# Mutating a minibinder against a Cellulomonas TfoX domain protein

The target was the TfoX N-terminal domain-containing protein from Cellulomonas.

Target sequence: MTEESDYEAMADDLVARGATRAQMMGRPILKAGSTMFAAHVGGDRLAVKLGRDTTAFADALALPGAAVWSPGDSGRLFHDWVALPSSVEDEWMRFAEIARVSAQTSLAIQSDKKSPAKSKKGTTGR

Starting binder: GEEDVREQLYFAMDSATRRYPELRRFAFAFVDTAFESGGASFEEIRRRFLERNRGSDPRLVRRFLRFMERRVRPEFEEVLRLYN

Predicted structure:
């Protein structure tokens, strides 16, 4: 198995659980609905969106070689994302599944909030 | 929401410029211009980006914009439509 095979096996599992495989300019990503929650990034690393205030984020960041993800030289940190090296690839599925569930939950919450908030009862009731 | 789209566009730029690191800062600045422009077309974003980069090397800026037009624009517009 190659490094790409480790990601592909994980991605197959996540797709079976409802994720969508996609690409972004030739790099593999995984989505829940339209929300990206995982990406296969440079240096054979897995970037996963876990949310900075979660136990999962802290657990992932504590793994050897893990870091808050920062794409390019922009100085921008993706503060909710952890990049996991292939040396801990046995943890990839665990954290990617957490990220998938989190993304799916957020989509459901956003839909519910937008529905009740479409009318401003207090401002339009004059 | 908007943060999801912004993250996707930044990742797209990092991915697109992996073989062209000299273009990467322009690519990230282009995304910043897109979000400061609020729902603007690719052409309007391009125009504002040019305005902001008048002080940069014009050959490098032209090379970057050609790269964007030829390699990046379809996927950029696809992701940007999620914002709108």
């Amino acid at each position: 198995m190659t490094e790409e095979s480790d990601y592909e096996a994980m991605a197959d599992d996540l797709v079976a659980r409802g994720a969508t495989r996609a690409q972004m300019m030739g790099r593999p990503i995984l989505k829940a609905g339209s929300t990206m929650f995982a990406a296969h990034v440079g240096g054979d690393r897995l970037a996963v969106k876990l949310g900075r205030d979660t136990t999962a984020f802290a657990d992932a960041l504590a793994l050897p070689g893990a870091a808050v993800w920062s794409p390019g030289d922009s100085g921008r940190l993706f503060h909710d994302w952890v990049a996991l090296p292939s040396s801990v690839e046995d943890e990839w599925m665990r954290f990617a599944e957490i990220a998938r569930v989190s993304a799916q939950t957020s989509l459901a919450i956003q839909s519910d909030k937008k529905s009740p908030a479409k009318s401003k009862k207090g401002t339009t009731g004059r | 929401g908007e943060e999801d789209v912004r993250e996707q566009l930044y990742f797209a730029m990092d991915s697109a410029t992996r073989r062209y690191p000299e273009l990467r800062r322009f690519a990230f600045a282009f995304v910043d211009t897109a979000f400061e422009s609020g729902g603007a077309s690719f052409e309007e974003i391009r125009r504002r980006f040019l305005e902001r980069n008048r002080g940069s090397d014009p050959r490098l800026v032209r090379r970057f914009l050609r790269f964007m037009e030829r390699r990046v624009r379809p996927e950029f517009e696809e992701v940007l439509r999620l914002y709108n």

All structures and effects described here were computed, not measured by experiment.

## Round 1: Q8->Y/F11->T/D14->L/S15->V

Variant Q8->Y/F11->T/D14->L/S15->V showed a large loss in predicted affinity. No reliable pose emerged. In the parent, the best design so far, F11 on helix 1 had nestled among target M24, R27, I29, M36, A39, V41 and W69. Threonine probably could not fill that largely hydrophobic pocket, though any of the mutations might have contributed.

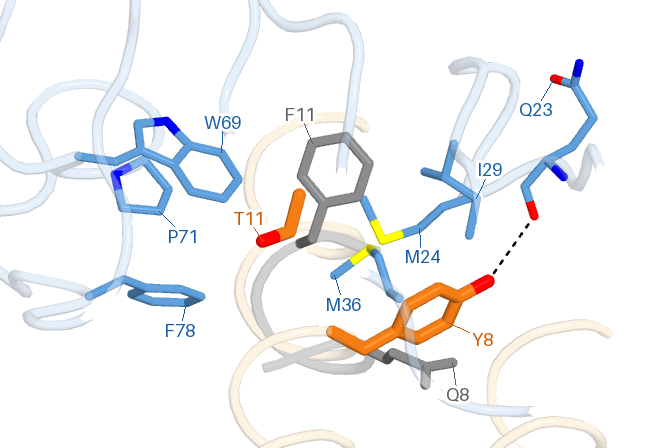
F11->T and Q8->Y near target M24, I29, M36 and W69, with old side chains gray, new ones orange and target residues blue. In every panel, a dashed line is a polar contact in that particular model; the description keeps to bonds found in a majority of the models.

## Round 2: D14->Y/S15->Q

Scoring placed D14->Y/S15->Q below the parent. Both helix 1 positions still packed against the target, but their hydrogen bonds to its backbone, at G72 and M24 respectively, disappeared. Binder R18 also lost its bond to target M25.

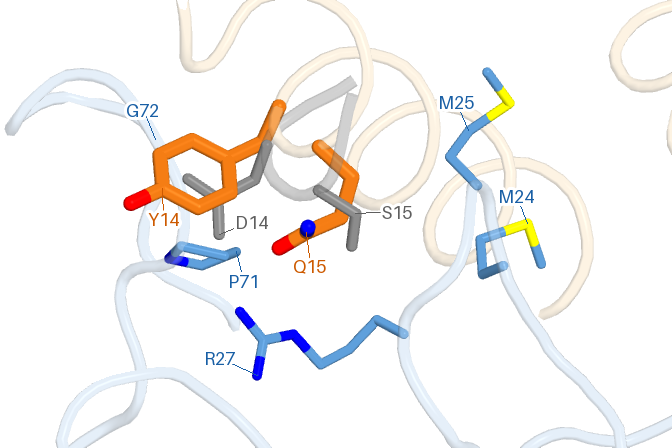
S15->Q and D14->Y with target M24, M25, R27, P71 and G72.

## Round 3: R25->P

Engineered into the parent, R25->P roughly preserved predicted binding. Neither side chain at this helix 2 position made lasting contact with the target, which may explain why even proline, usually disruptive in helices, was tolerated. It was not kept.

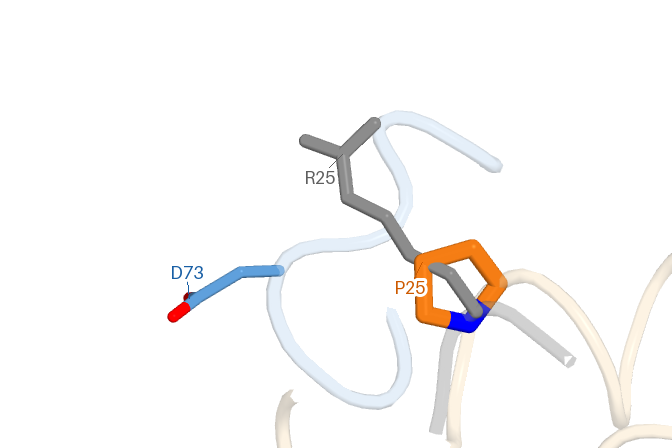
R25->P shown with target D73.

## Round 4: D4->N/A12->L/D14->Y/F28->Y

With D4->N/A12->L/D14->Y/F28->Y, the binder was predicted to bind better, and this became the parent. On helix 1, N4 gave up aspartate's salt bridge to target K49 but hydrogen-bonded to the M36 backbone. Binder L12 reached both target M24 and M25, a good hydrophobic match, where alanine had met only M24. Binder Y14 and, on helix 2, Y28 bonded to the target backbone at G42 and P71 respectively. This round could not apportion the credit.

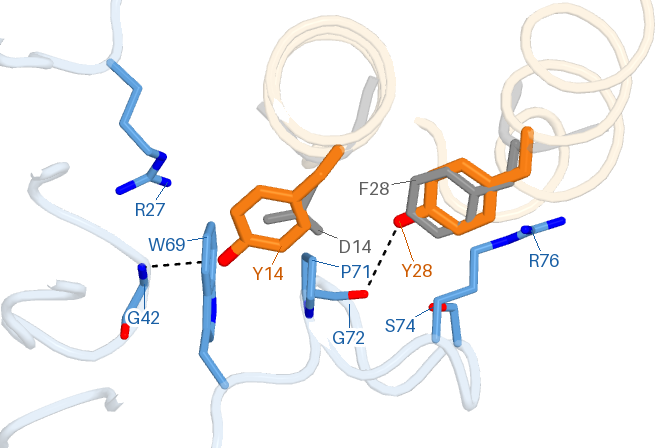
D14->Y and F28->Y among target R27, G42, P71, G72, S74 and R76.

## Round 5: N4->Y

N4->Y left the modelled hold on the target much looser. Tyrosine bonded to the backbone of target S34 instead of M36, while binder Q8 lost its own S34 bond and its packing against target M24. The bulky ring seems to have unsettled its neighbours.

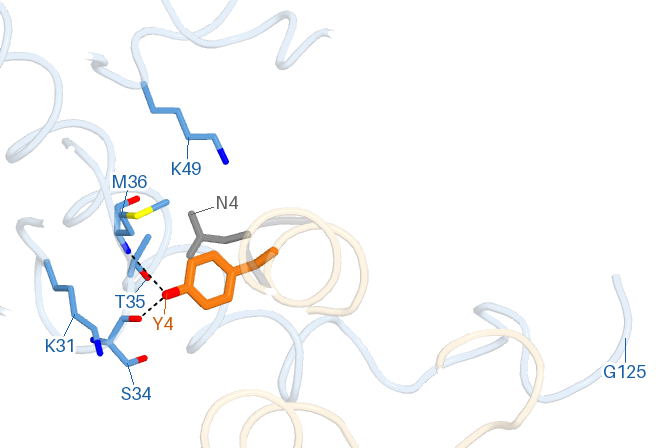
N4->Y beside target S34, T35 and M36.

## Round 6: R18->K/V72->W

Predicted engagement of the target waned with R18->K/V72->W. Lysine kept a positive charge in the binder loop near target R27, and tryptophan on helix 4 turned a glancing contact with target M25 into proper packing. These contacts did not explain the loss.

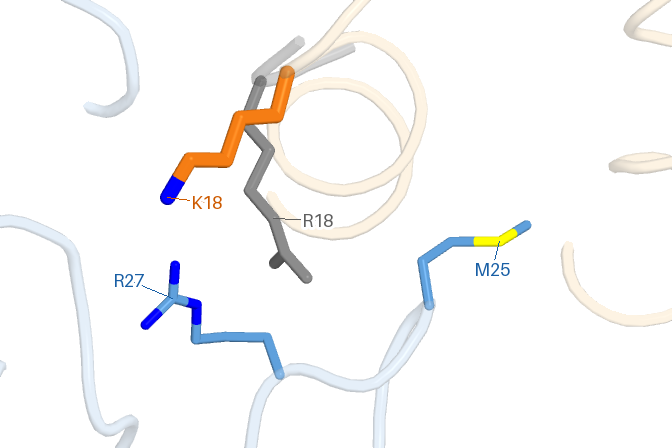
R18->K near target M25 and R27.

## Round 7: F11->W/E75->M

Variant F11->W/E75->M lost predicted affinity. Tryptophan reached target A47, F78 and W81 but let go of M24 and I29. On helix 4, methionine could not replace glutamate's hydrogen bond to the target M25 backbone and settled against M24. Either change could have been responsible.

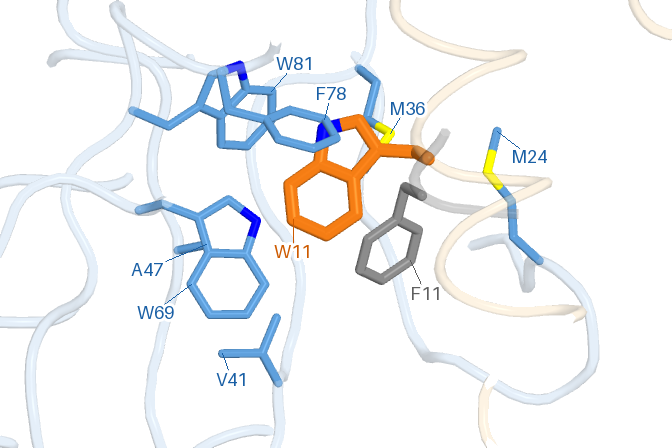
F11->W among target M24, M36, A47, W69, F78 and W81.

## Round 8: Y14->M/Y28->F

Scoring put Y14->M/Y28->F above the parent, and both mutations were carried forward. Binder M14 kept only the contact with target P71, and binder F28 still lay against target S74 and R76. Both tyrosine hydrogen bonds vanished, while binder R24 gained one to the target G72 backbone. Flexible, nonpolar methionine may have suited the proline ring.

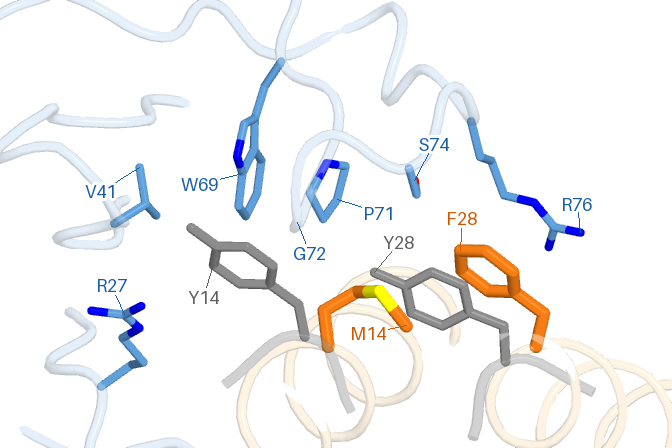
Y14->M and Y28->F with target P71, G72, S74 and R76.

## Round 9: S15->K

Introduced into the parent, S15->K greatly loosened predicted binding. Serine had bonded to the target M24 backbone and rested against R27, whereas the variant could not be placed with confidence. Lysine was probably too long, and its charge unwelcome beside an arginine.

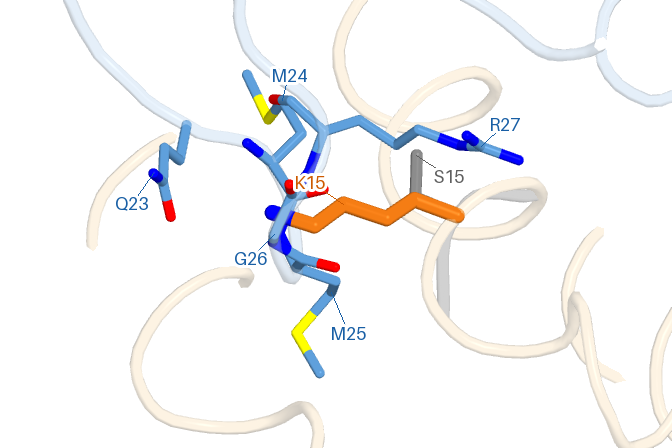
S15->K laid onto the parent's pose, near target M24, M25 and R27.

## Round 10: N4->S/M14->Q/D32->W/E75->Y

As for N4->S/M14->Q/D32->W/E75->Y, the binder was predicted to bind about as well as before, and the parent stayed. Binder S4 and Q14 reproduced their predecessors' contacts. Tryptophan on helix 2 gave up the salt bridge to target R76, and tyrosine packed against target M25 without glutamate's hydrogen bond. A new salt bridge from binder E3 to target K49 may have compensated.

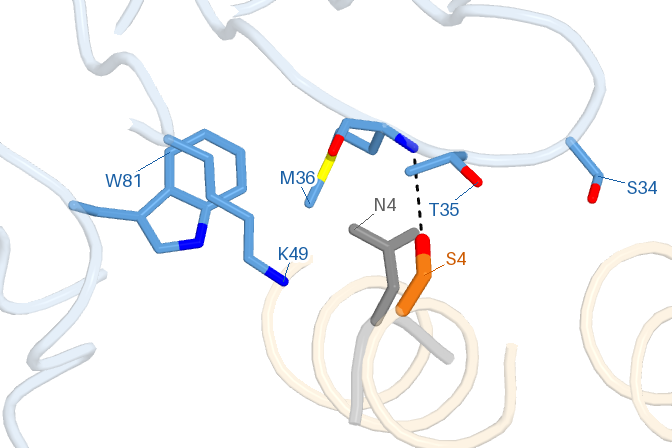
N4->S beside target T35, M36 and K49.

## Round 11: R24->S

R24->S left the computed hold essentially as it was, and was not adopted. Shortening this helix 2 side chain removed its hydrogen bond to the target G72 backbone, suggesting that the bond mattered little.

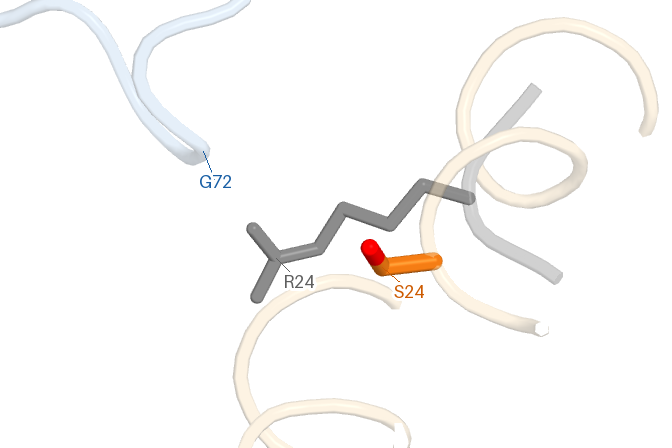
R24->S shown with target G72.

## Round 12: Q8->R

Modelled engagement fell sharply with Q8->R. Arginine retained glutamine's packing against target M24 and M36 and its bond to the S34 backbone, but brought a positive charge close to target K31. Repulsion was the likeliest cause.

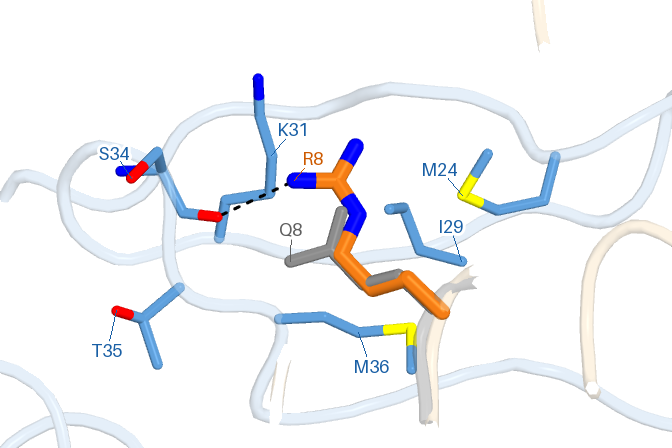
Q8->R among target M24, K31, S34 and M36.

## Round 13: N4->F/E7->W

Variant N4->F/E7->W suffered a large loss in predicted affinity. Its pose was too uncertain to interpret. In the parent, E7 on helix 1 had formed a salt bridge with target K49 and a hydrogen bond with W81. Two large aromatics probably crowded this region while removing its polar partners.

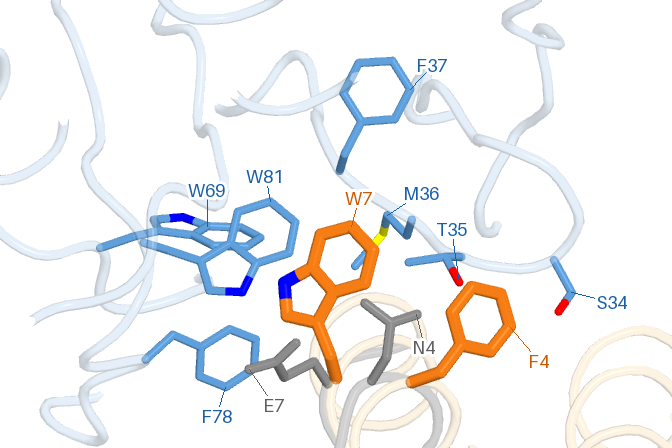
E7->W and N4->F laid onto the parent's pose, near target T35, M36, F78 and W81.

## Round 14: R24->L/L82->F

Scoring placed R24->L/L82->F far below the parent. Leucine touched target G72 without a hydrogen bond, phenylalanine on helix 4 stayed against target S34, and binder L12 lost target M24. Since R24 had seemed dispensable, suspicion fell on the bulkier F82, although it was not tested alone.

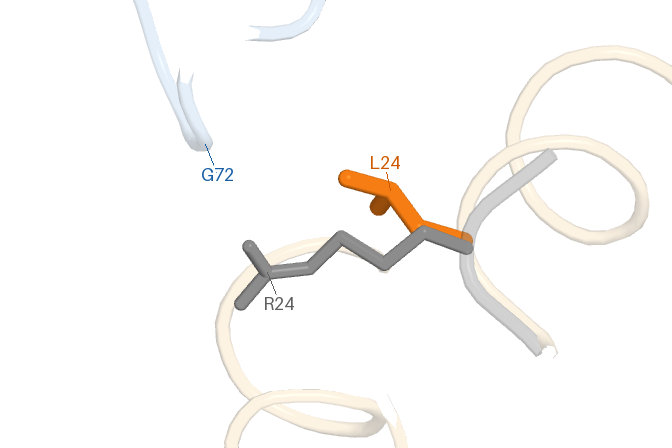
R24->L beside target G72.

## Round 15: F28->Y

Built into the parent, F28->Y tightened predicted binding and was kept. Tyrosine remained against target S74 but left R76, and binder Y10 switched its hydrogen bond from target R76 to S74. The contacts offered no clear reason for the gain. The new parent differed from the round 4 design only by Y14->M, so methionine could now be credited with an improvement of its own.

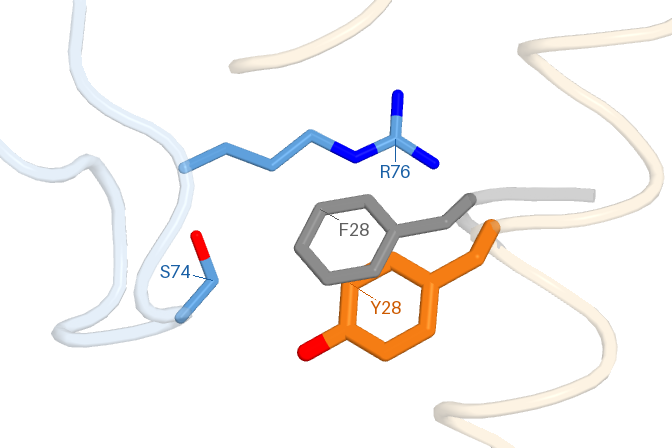
F28->Y with target S74 and R76.

## Round 16: G1->S/N4->D/L12->M/Y28->F

With G1->S/N4->D/L12->M/Y28->F, the binder was expected to bind worse. Its N-terminal residue still only grazed target Q110, and aspartate kept asparagine's contacts, but binder M12 no longer reached target M25. Undoing the favorable F28->Y mutation plausibly contributed too.

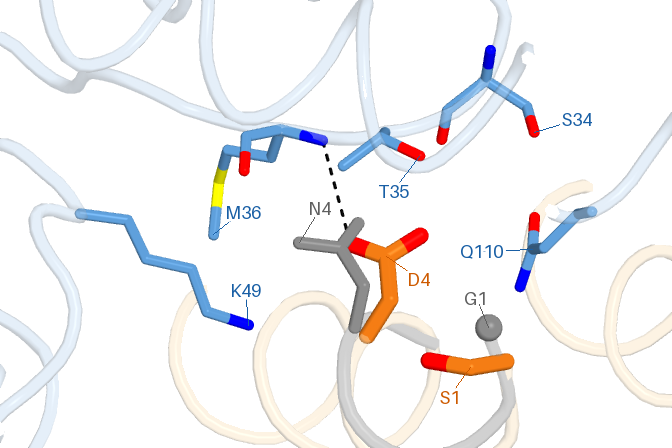
N4->D and G1->S with target T35, M36, K49 and Q110.

## Round 17: D32->E/E75->M

D32->E/E75->M left the predicted hold looser. Despite keeping its charge, binder E32 lost the salt bridge to target R76, and binder M75 again abandoned target M25 for M24. Round 10 had tolerated losing that bridge while keeping the M25 packing, hinting that the packing mattered more.

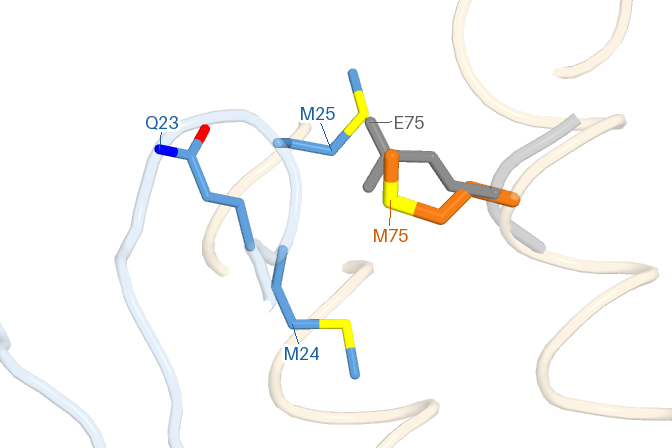
E75->M near target Q23, M24 and M25.

## Round 18: R71->W

Computed engagement persisted nearly unchanged with R71->W, which was not retained. Both side chains merely brushed target M25 from helix 4, so the added aromatic surface apparently had little to pack against.

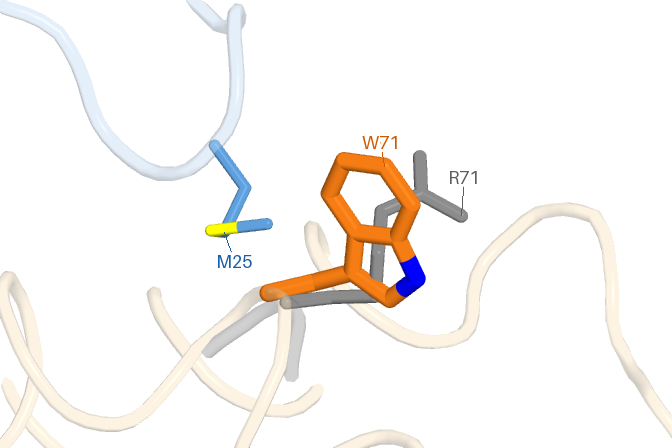
R71->W shown with target M25.

## What the target wants from a binder

The best design came from round 15. It carried D4->N/A12->L/D14->M/F28->Y and was predicted to bind far better than the start, with a confidently modelled interface.

Final binder: GEENVREQLYFLMMSATRRYPELRRFAYAFVDTAFESGGASFEEIRRRFLERNRGSDPRLVRRFLRFMERRVRPEFEEVLRLYN

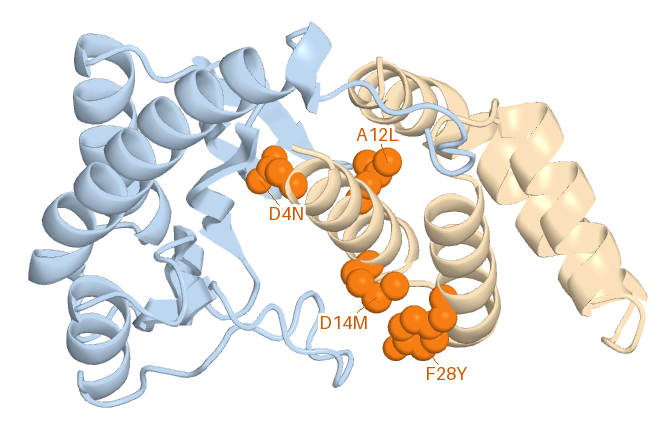
The final complex, with the target pale blue, the binder pale orange and side chains that differ from the start as orange spheres.

The predictions favored an interface carried by binder helix 1, with phenylalanine at 11 in the hydrophobic pocket, leucine at 12 across target M24 and M25, and methionine at 14 against target P71. Around these they favored polar side chains: a compact one such as asparagine at 4, glutamine at 8 and serine at 15, all bonding to the target backbone, and glutamate at 7 facing target K49. On the supporting helices, they preferred tyrosine to phenylalanine at 28 and, less certainly, a residue at 75 that stayed against target M25.

The clearest things to avoid were positive charge at binder positions 8 and 15, near target K31 and R27, and aromatic bulk at binder position 4. Replacing binder E7, F11 or L82 also fared poorly, though each was tried only alongside other mutations. Single changes at the binder's peripheral positions 24, 25 and 71 made little predicted difference.